# Shaping an antibody against a Nocardioides oxidoreductase

The target is a deazaflavin-dependent oxidoreductase of the nitroreductase family, from Nocardioides sp. The site combines an arginine-rich loop, nearby strands and helices, and a patch of tryptophans and tyrosines.

Target sequence: MGTDSVCYLTTTGRRSGRPHRIEIWFLERGDAVYLFSGGGERSDWVRNLQREPHVDLELPGRPSQRYSASVVKDADDGLRREMDVKYYATDPGEHITEWARDSTVVRLTPLA

Starting antibody Fv: VH: EVQLVQSGAEVKKPGESLKISCKGSGYTSTSYYMHWVRQAPGQRLEWMGSIETEDEEAAYNQKFKDRFVFSLDTSVSTAYLQISSLKAEDTAVYYCAREHLEALSYWGQGTTVTVSS VL: DIQMTQSPSSVSASVGDRVTITCSASQGENYVLNWYQQKPGKAPKLLIYHNGRLASGVPSRFSGSGSGTDFTLTISSLQPEDFATYYCQYHSYDTYTFGGGTKLEIK

Co-folded model of the target and the binder:
Amino acid sequence: MGTDSVCYLTTTGRRSGRPHRIEIWFLERGDAVYLFSGGGERSDWVRNLQREPHVDLELPGRPSQRYSASVVKDADDGLRREMDVKYYATDPGEHITEWARDSTVVRLTPLA
Amino acid sequence: EVQLVQSGAEVKKPGESLKISCKGSGYTSTSYYMHWVRQAPGQRLEWMGSIETEDEEAAYNQKFKDRFVFSLDTSVSTAYLQISSLKAEDTAVYYCAREHLEALSYWGQGTTVTVSS
Amino acid sequence: DIQMTQSPSSVSASVGDRVTITCSASQGENYVLNWYQQKPGKAPKLLIYHNGRLASGVPSRFSGSGSGTDFTLTISSLQPEDFATYYCQYHSYDTYTFGGGTKLEIK
Repeated sequence: MGTDSVCYLTTTGRRSGRPHRIEIWFLERGDAVYLFSGGGERSDWVRNLQREPHVDLELPGRPSQRYSASVVKDADDGLRREMDVKYYATDPGEHITEWARDSTVVRLTPLA
Repeated sequence: EVQLVQSGAEVKKPGESLKISCKGSGYTSTSYYMHWVRQAPGQRLEWMGSIETEDEEAAYNQKFKDRFVFSLDTSVSTAYLQISSLKAEDTAVYYCAREHLEALSYWGQGTTVTVSS
Repeated sequence: DIQMTQSPSSVSASVGDRVTITCSASQGENYVLNWYQQKPGKAPKLLIYHNGRLASGVPSRFSGSGSGTDFTLTISSLQPEDFATYYCQYHSYDTYTFGGGTKLEIK
């Protein structure tokens, strides 16, 4: 299955105001999109969106759209397991990888 | 394809300065971390630090804060490592590496620096 | 600062052997552990990221596992091209730490 799909997230640089466009893993759940940060709240993109929560997201094969981003404090184990299943090379069974358990989770909800 | 091409080998004397370039191509992202990694002869890899390419925000391993400066020229997609006041112990191979999905996914070929009197 | 202890420092093995290399972190908060292969005179190459995902083009005889502070790289059936030095690398927040390396040599 090789590398699965990534999305492109564009945040506003908290120092420059310039767009920061990155490739990142994602999980869709309903209309929401979830992103995981192993760097936690110290990562560039998380720090950017905590200052300016309006972001652009380009999902595979779809045009870029505006989203509102927020850090999720209590993401459920089901969500974390879905992310592991999507991207982890082997089935973790009932366990959640330390990456998925410990990552900061960001929820993106569509605007307009 | 993603490629990182570094400038050629340097032979220097103590007290001199040098600037290593790392030119990148093949990216679709405009914001990423470029990392610098040192490997002295026969030694382990040492992480020196990183720089974020849009805001040029650098983070240095404490060991490398004094004489080592990371910089960028985004108009030519090039990162730089500048080393001042060279010492014999700076003899090493210096790698640039681009972070992707929380790993150092792409590496330059390395720049061999020899500092001898 | 997090220290990475990698063992063994060297191993001598034959083609077809199963080889296991371990990496231990001094602290129990590992967000991402990666593995790299380096051949003499060459840049390192990413093998495994996020503890167990194979990088693009890496053969399935390579696998990574582990949790907490203890991590393992396994080569299930050693091939001639696998003789190299292997480094683990821990990524926590904005800092990176490499293990001391394991030199894998032909017996």

All structures and outcomes here come from a prediction model, so real binding may differ. Residues are numbered sequentially along each chain. Each step alters the parent, the best design so far, and its swaps are kept only if they improve on it.

## Step 1

Problem: What does heavy-chain L101->M / light-chain Y93->K do? The leucine rests against target I24 and W25, the tyrosine against G39 and R42.

Solution: The design scores above the parent and replaces it. Methionine adds target E23 to leucine's contacts, while lysine finds no lasting partner. The longer, flexible methionine may fit this surface better, though either swap could be responsible.

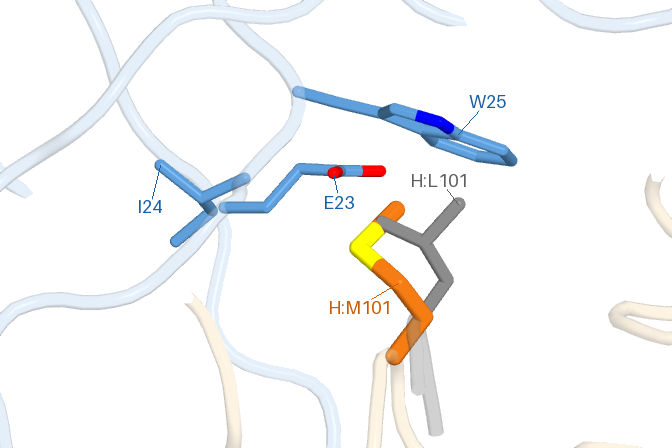
Heavy-chain L101->M, old side chain gray and new orange, with target E23, I24 and W25 in blue. Throughout, dashed lines are the polar contacts of just the one model drawn; the text counts only contacts that most of the models share.

## Step 2

Problem: How does light-chain N30->L / Y49->G fare? N30 hydrogen-bonds to the target's G38 backbone and contacts D102; framework Y49 grazes target W25.

Solution: It is a poorer predicted binder. Leucine keeps D102 alone, glycine loses touch, and the pose shifts. Leucine's nonpolar side chain cannot make the G38 bond, which may contribute.

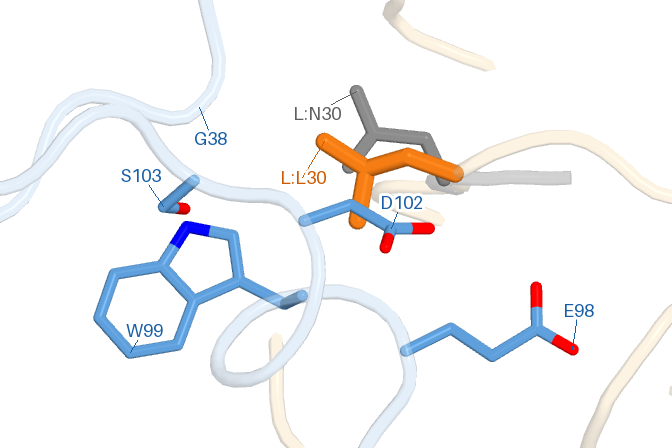
Light-chain N30->L near target G38 and D102.

## Step 3

Problem: What about light-chain G52->L / R53->H? G52 has no regular partner, while R53 pairs with target D4, lies against W25 and Y87, and hydrogen-bonds to Y87's backbone.

Solution: The pair is predicted to be helpful and carries forward. Histidine gives up D4 but keeps W25 and the backbone bond, and meets target M1. Light-chain L52 and H50 both gain target Y88, so better coverage of that ring is a plausible cause.

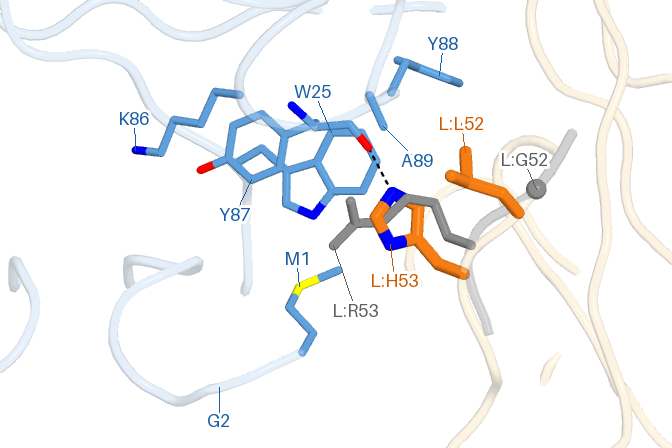
Light-chain G52->L / R53->H with target M1, W25, Y87 and Y88.

## Step 4

Problem: What follows from heavy-chain Y33->H / D55->L? Y33 hydrogen-bonds to the target backbone at R42 and D44, and D55 forms salt bridges with target R14, R15 and R47.

Solution: By the model, this design is far less likely to bind. Histidine only brushes D44, and leucine R15. Removing a negative charge from an arginine cluster is probably costly, and the lost backbone bonds may add to it.

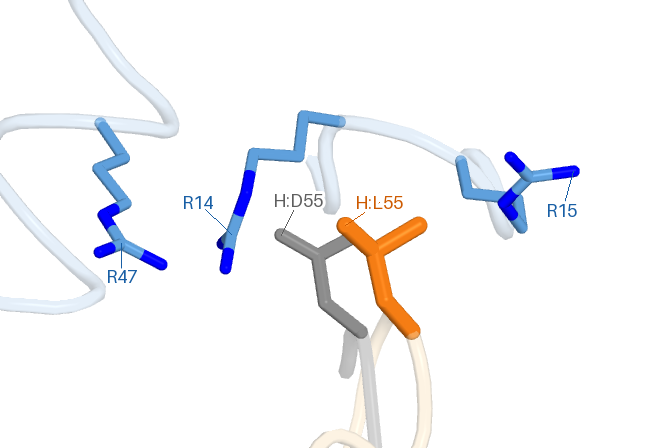
Heavy-chain D55->L with target R14, R15 and R47.

## Step 5

Problem: How does light-chain H50->F / K93->Q compare? H50 sits among target W25, Y88 and W99, hydrogen-bonding to Y88; K93 skims target G38 and G39.

Solution: It scores far below the parent. Glutamine reaches target R42, and phenylalanine keeps the tryptophans but loses Y88. This spot seems to want a ring that can also hydrogen-bond.

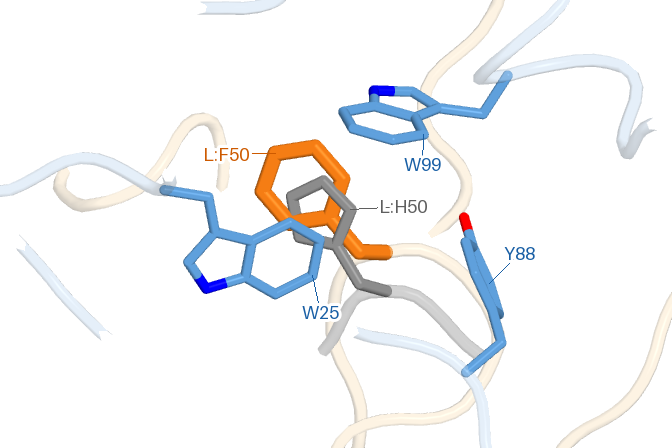
Light-chain H50->F among target W25, Y88 and W99.

## Step 6

Problem: What happens with heavy-chain Y32->N / light-chain H53->L? The tyrosine contacts target H20, I22 and D44 and bonds to R21's backbone. The histidine contacts target M1 and W25 and bonds to Y87's backbone.

Solution: The result is a much poorer predicted binder. Asparagine retains only D44, and leucine lies against target W25 and Y88. The backbone bonds disappear, but the contacts alone do not establish why the drop is so large.

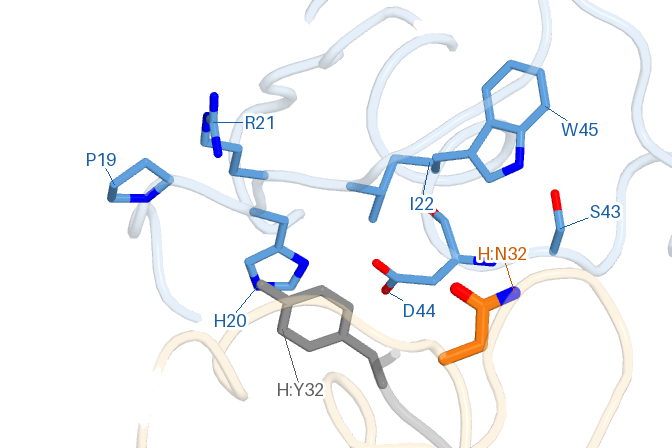
Heavy-chain Y32->N near target H20, R21, I22 and D44.

## Step 7

Problem: Where does heavy-chain S29->W / Y32->E land? S29 lightly meets target R21 and I22, while Y32 engages target H20, R21, I22 and D44.

Solution: It scores about level with the parent, which stays. Tryptophan makes no lasting contact, and glutamate just grazes I22 and D44. The tyrosine's contacts appear dispensable.

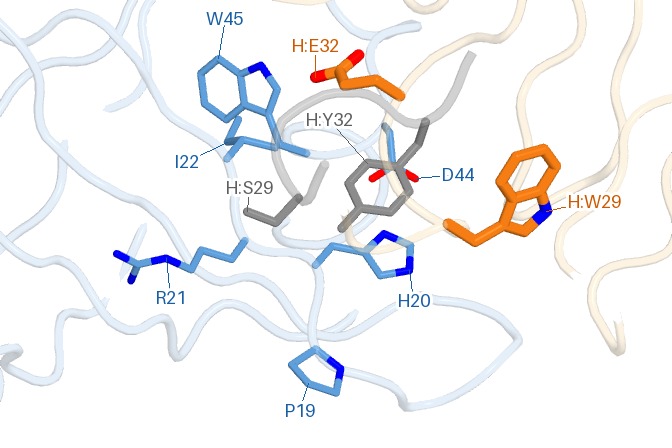
Heavy-chain S29->W / Y32->E beside target H20, R21, I22 and D44.

## Step 8

Problem: And heavy-chain S29->F / Y32->H? Again, serine skims target R21 and I22, and tyrosine spans H20 to I22 and D44.

Solution: This is a better predicted binder and becomes the parent. Phenylalanine has no stable partner and histidine only brushes R21 and I22, but heavy-chain T30 and S31 now engage target H20. The benefit may be indirect, through how the loop sits.

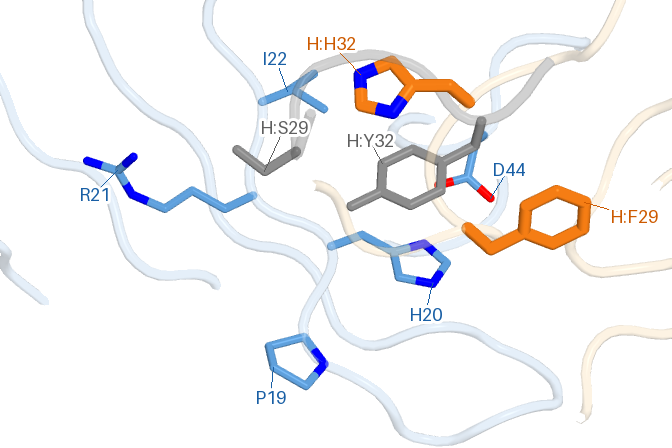
Heavy-chain S29->F / Y32->H beside target H20, R21, I22 and D44.

## Step 9

Problem: What does heavy-chain S31->D / M101->Q change? The serine leans on target H20, the methionine on W25.

Solution: The swaps are predicted to be very harmful. Aspartate hydrogen-bonds to H20 and glutamine to target E23, but position 101 leaves W25, and heavy-chain T30 and E54 lose bonds to target H20 and S16, respectively. The new hydrogen bonds apparently cannot repay what they displace.

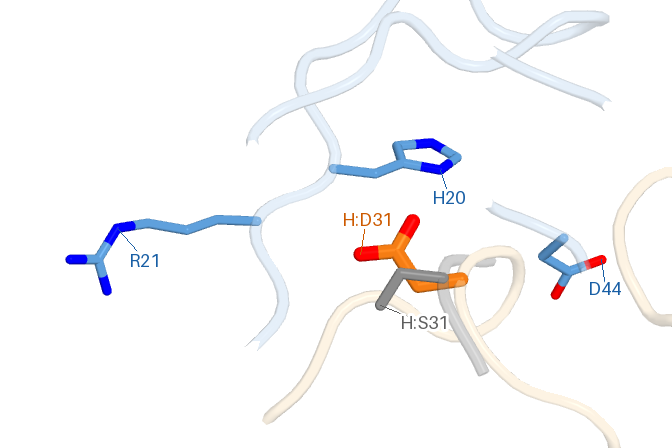
Heavy-chain S31->D with target H20, R21 and D44.

## Step 10

Problem: How does heavy-chain E57->W / light-chain G28->Y do? The glutamate forms a salt bridge with target R47, and the glycine faintly contacts E98.

Solution: It scores below the parent. Tyrosine settles against E98, while tryptophan holds nothing on the target. The lost charge pair probably outweighs the added packing.

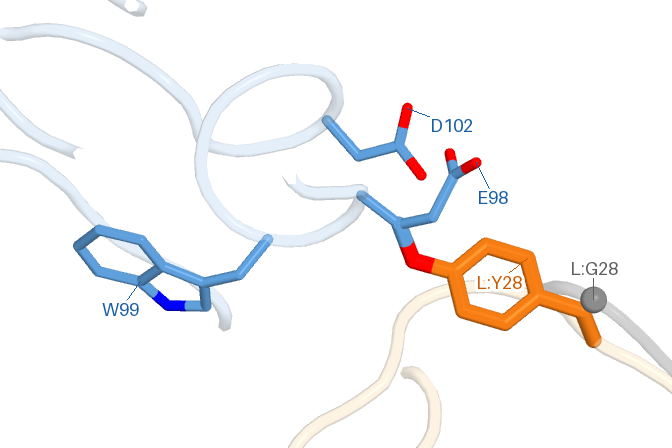
Light-chain G28->Y near target E98, W99 and D102.

## Step 11

Problem: What comes of heavy-chain S31->R / light-chain L52->F? The serine touches target H20, the leucine Y88.

Solution: The model makes binding far less likely. Both contacts persist and arginine bonds to the target's P19 backbone, yet the pose moves, and heavy-chain T30 and E54 lose their bonds to target H20 and S16. Extra bulk at either position may unseat the antibody.

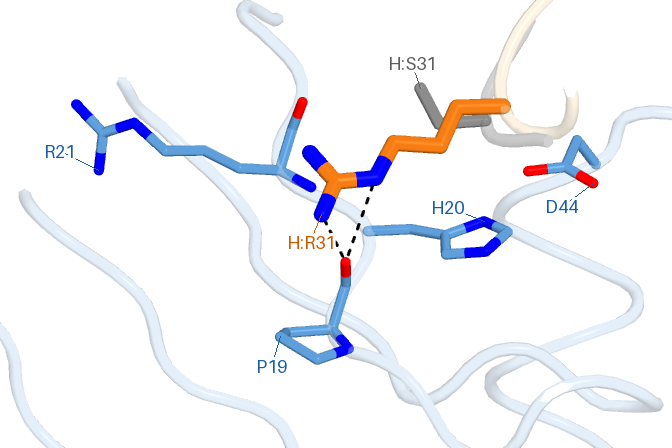
Heavy-chain S31->R beside target P19 and H20.

## Step 12

Problem: What is the effect of heavy-chain D55->E / light-chain H53->K? The aspartate pairs with target R14 and R15; the histidine engages W25 and Y87.

Solution: The design falls far below the parent. Lysine preserves histidine's contacts and adds a salt bridge to target D4, but glutamate has only a bond from its own backbone to R15. Charge alone seems insufficient here, as the longer acid probably misplaces its carboxylate.

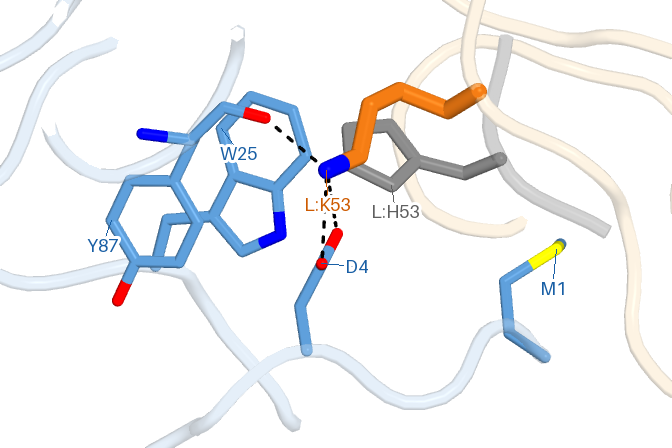
Light-chain H53->K with target D4, W25 and Y87.

## Step 13

Problem: How about heavy-chain T28->Y / light-chain N30->M? The threonine skims target R18, P19 and H20, the asparagine E98 and W99.

Solution: Together they are predicted to be harmful. Tyrosine rests on P19, and methionine grazes E98. These small contact changes offer no clear explanation.

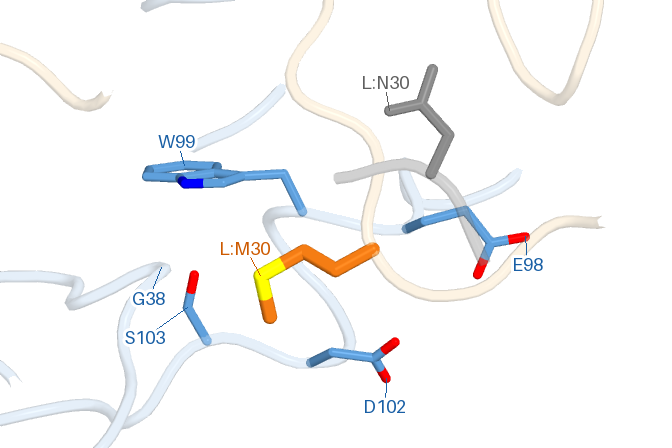
Light-chain N30->M near target E98 and W99.

## Step 14

Problem: What does light-chain Y31->P / H53->N bring? Y31 brushes target E98 and W99; H53 lies against target W25 and Y87, bonding to the latter's backbone.

Solution: The pair is predicted to be harmless but no better, so the parent stands. Proline grazes E98, and asparagine keeps only W25. Light-chain E29 gains bonds to target E98 and R101, perhaps offsetting the loss of Y87.

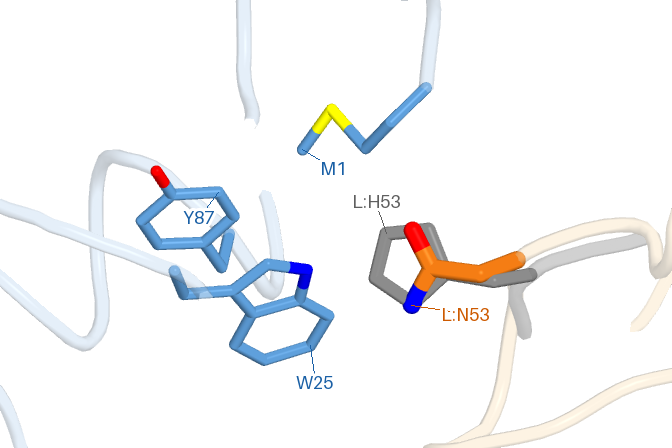
Light-chain H53->N with target M1, W25 and Y87.

## Step 15

Problem: How does heavy-chain M101->L / light-chain L52->P turn out? The methionine covers target W25, and the parent's leucine covers Y88.

Solution: It is less likely to bind, by the model. The restored heavy-chain leucine meets target E23 instead of W25. Proline keeps Y88, but light-chain N51 loses it as H53 gains it. Either reduced contact with W25 or proline's rigid backbone could be the cause.

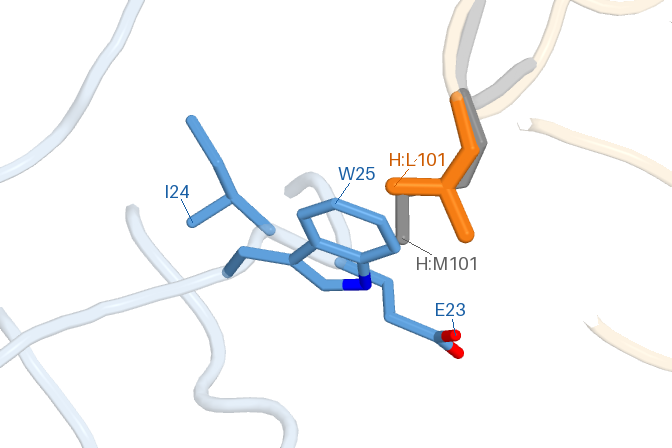
Heavy-chain M101->L beside target E23, I24 and W25.

## Step 16

Problem: What results from heavy-chain S31->I / D55->S? S31 contacts target H20, and D55 forms salt bridges with target R14 and R15.

Solution: This makes a poorer predicted binder. Isoleucine stays on H20, while the new serine bonds to R15 only through its own backbone. The missing salt bridges likely matter, even though heavy-chain E52 gains one with target R47.

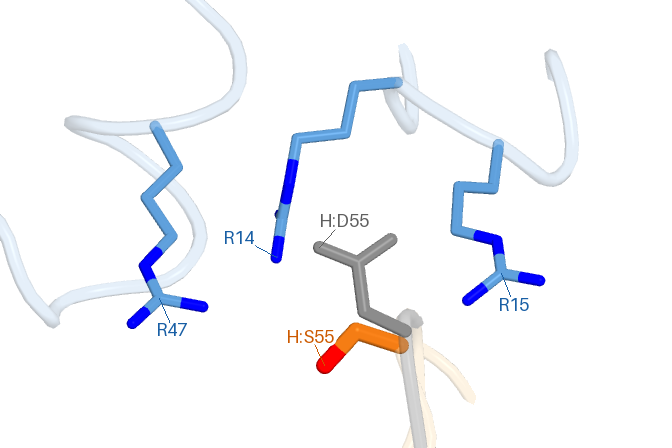
Heavy-chain D55->S with target R14, R15 and R47.

## Step 17

Problem: Where does light-chain N30->R / Y49->R lead? The asparagine lightly meets target E98 and W99, the tyrosine W25.

Solution: Predicted binding is about unchanged, and the parent remains. Light-chain R30 skims target E98, W99 and D102 without a salt bridge, and R49 has no lasting partner. Both arginines seem too peripheral to help.

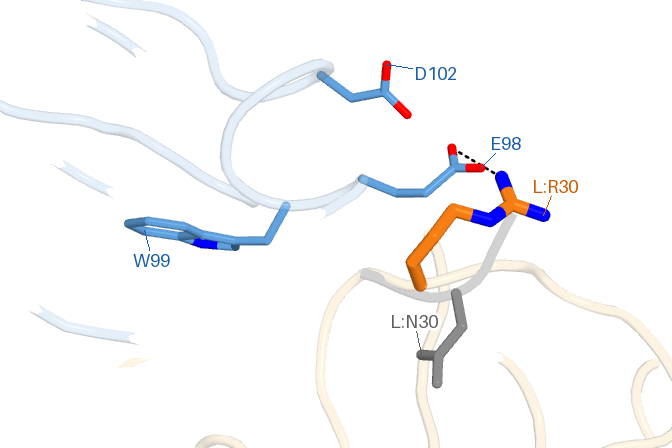
Light-chain N30->R near target E98, W99 and D102.

## What this target wants

The best design comes from step 8 and scores far above the start. It carries heavy-chain S29->F / Y32->H / L101->M and light-chain G52->L / R53->H / Y93->K, and its interface is confidently predicted.

Final sequences: VH: EVQLVQSGAEVKKPGESLKISCKGSGYTFTSHYMHWVRQAPGQRLEWMGSIETEDEEAAYNQKFKDRFVFSLDTSVSTAYLQISSLKAEDTAVYYCAREHMEALSYWGQGTTVTVSS VL: DIQMTQSPSSVSASVGDRVTITCSASQGENYVLNWYQQKPGKAPKLLIYHNLHLASGVPSRFSGSGSGTDFTLTISSLQPEDFATYYCQYHSKDTYTFGGGTKLEIK

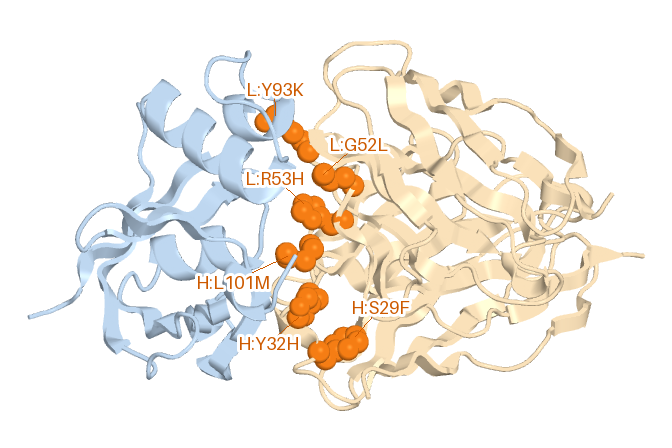
The final complex, with the target pale blue, the binder pale orange and the changed side chains as orange spheres.

Because the swaps come in pairs, preferences at single positions are inferences. Facing target R14, R15 and R47, the predictions favor acids: heavy-chain E52, E57 and especially the short D55, with E54 hydrogen-bonding along the target's R14 to S16 loop. Beside target H20, they favor the small, polar heavy-chain T30 and S31.

On the aromatic patch, they favor flexible, nonpolar heavy-chain M101 against target W25, light-chain L52 against Y88, and a hydrogen-bonding ring at light-chain H50. Light-chain H53 and V32 extend that coverage. Heavy-chain E102 adds polar bonds to target G38 and W99, while heavy-chain Y33 and light-chain D94 hold target R42.

The predictions argue against removing or lengthening the acid at heavy-chain 55, enlarging heavy-chain 31, making heavy-chain 101 polar, or giving up the hydrogen bond at light-chain 50.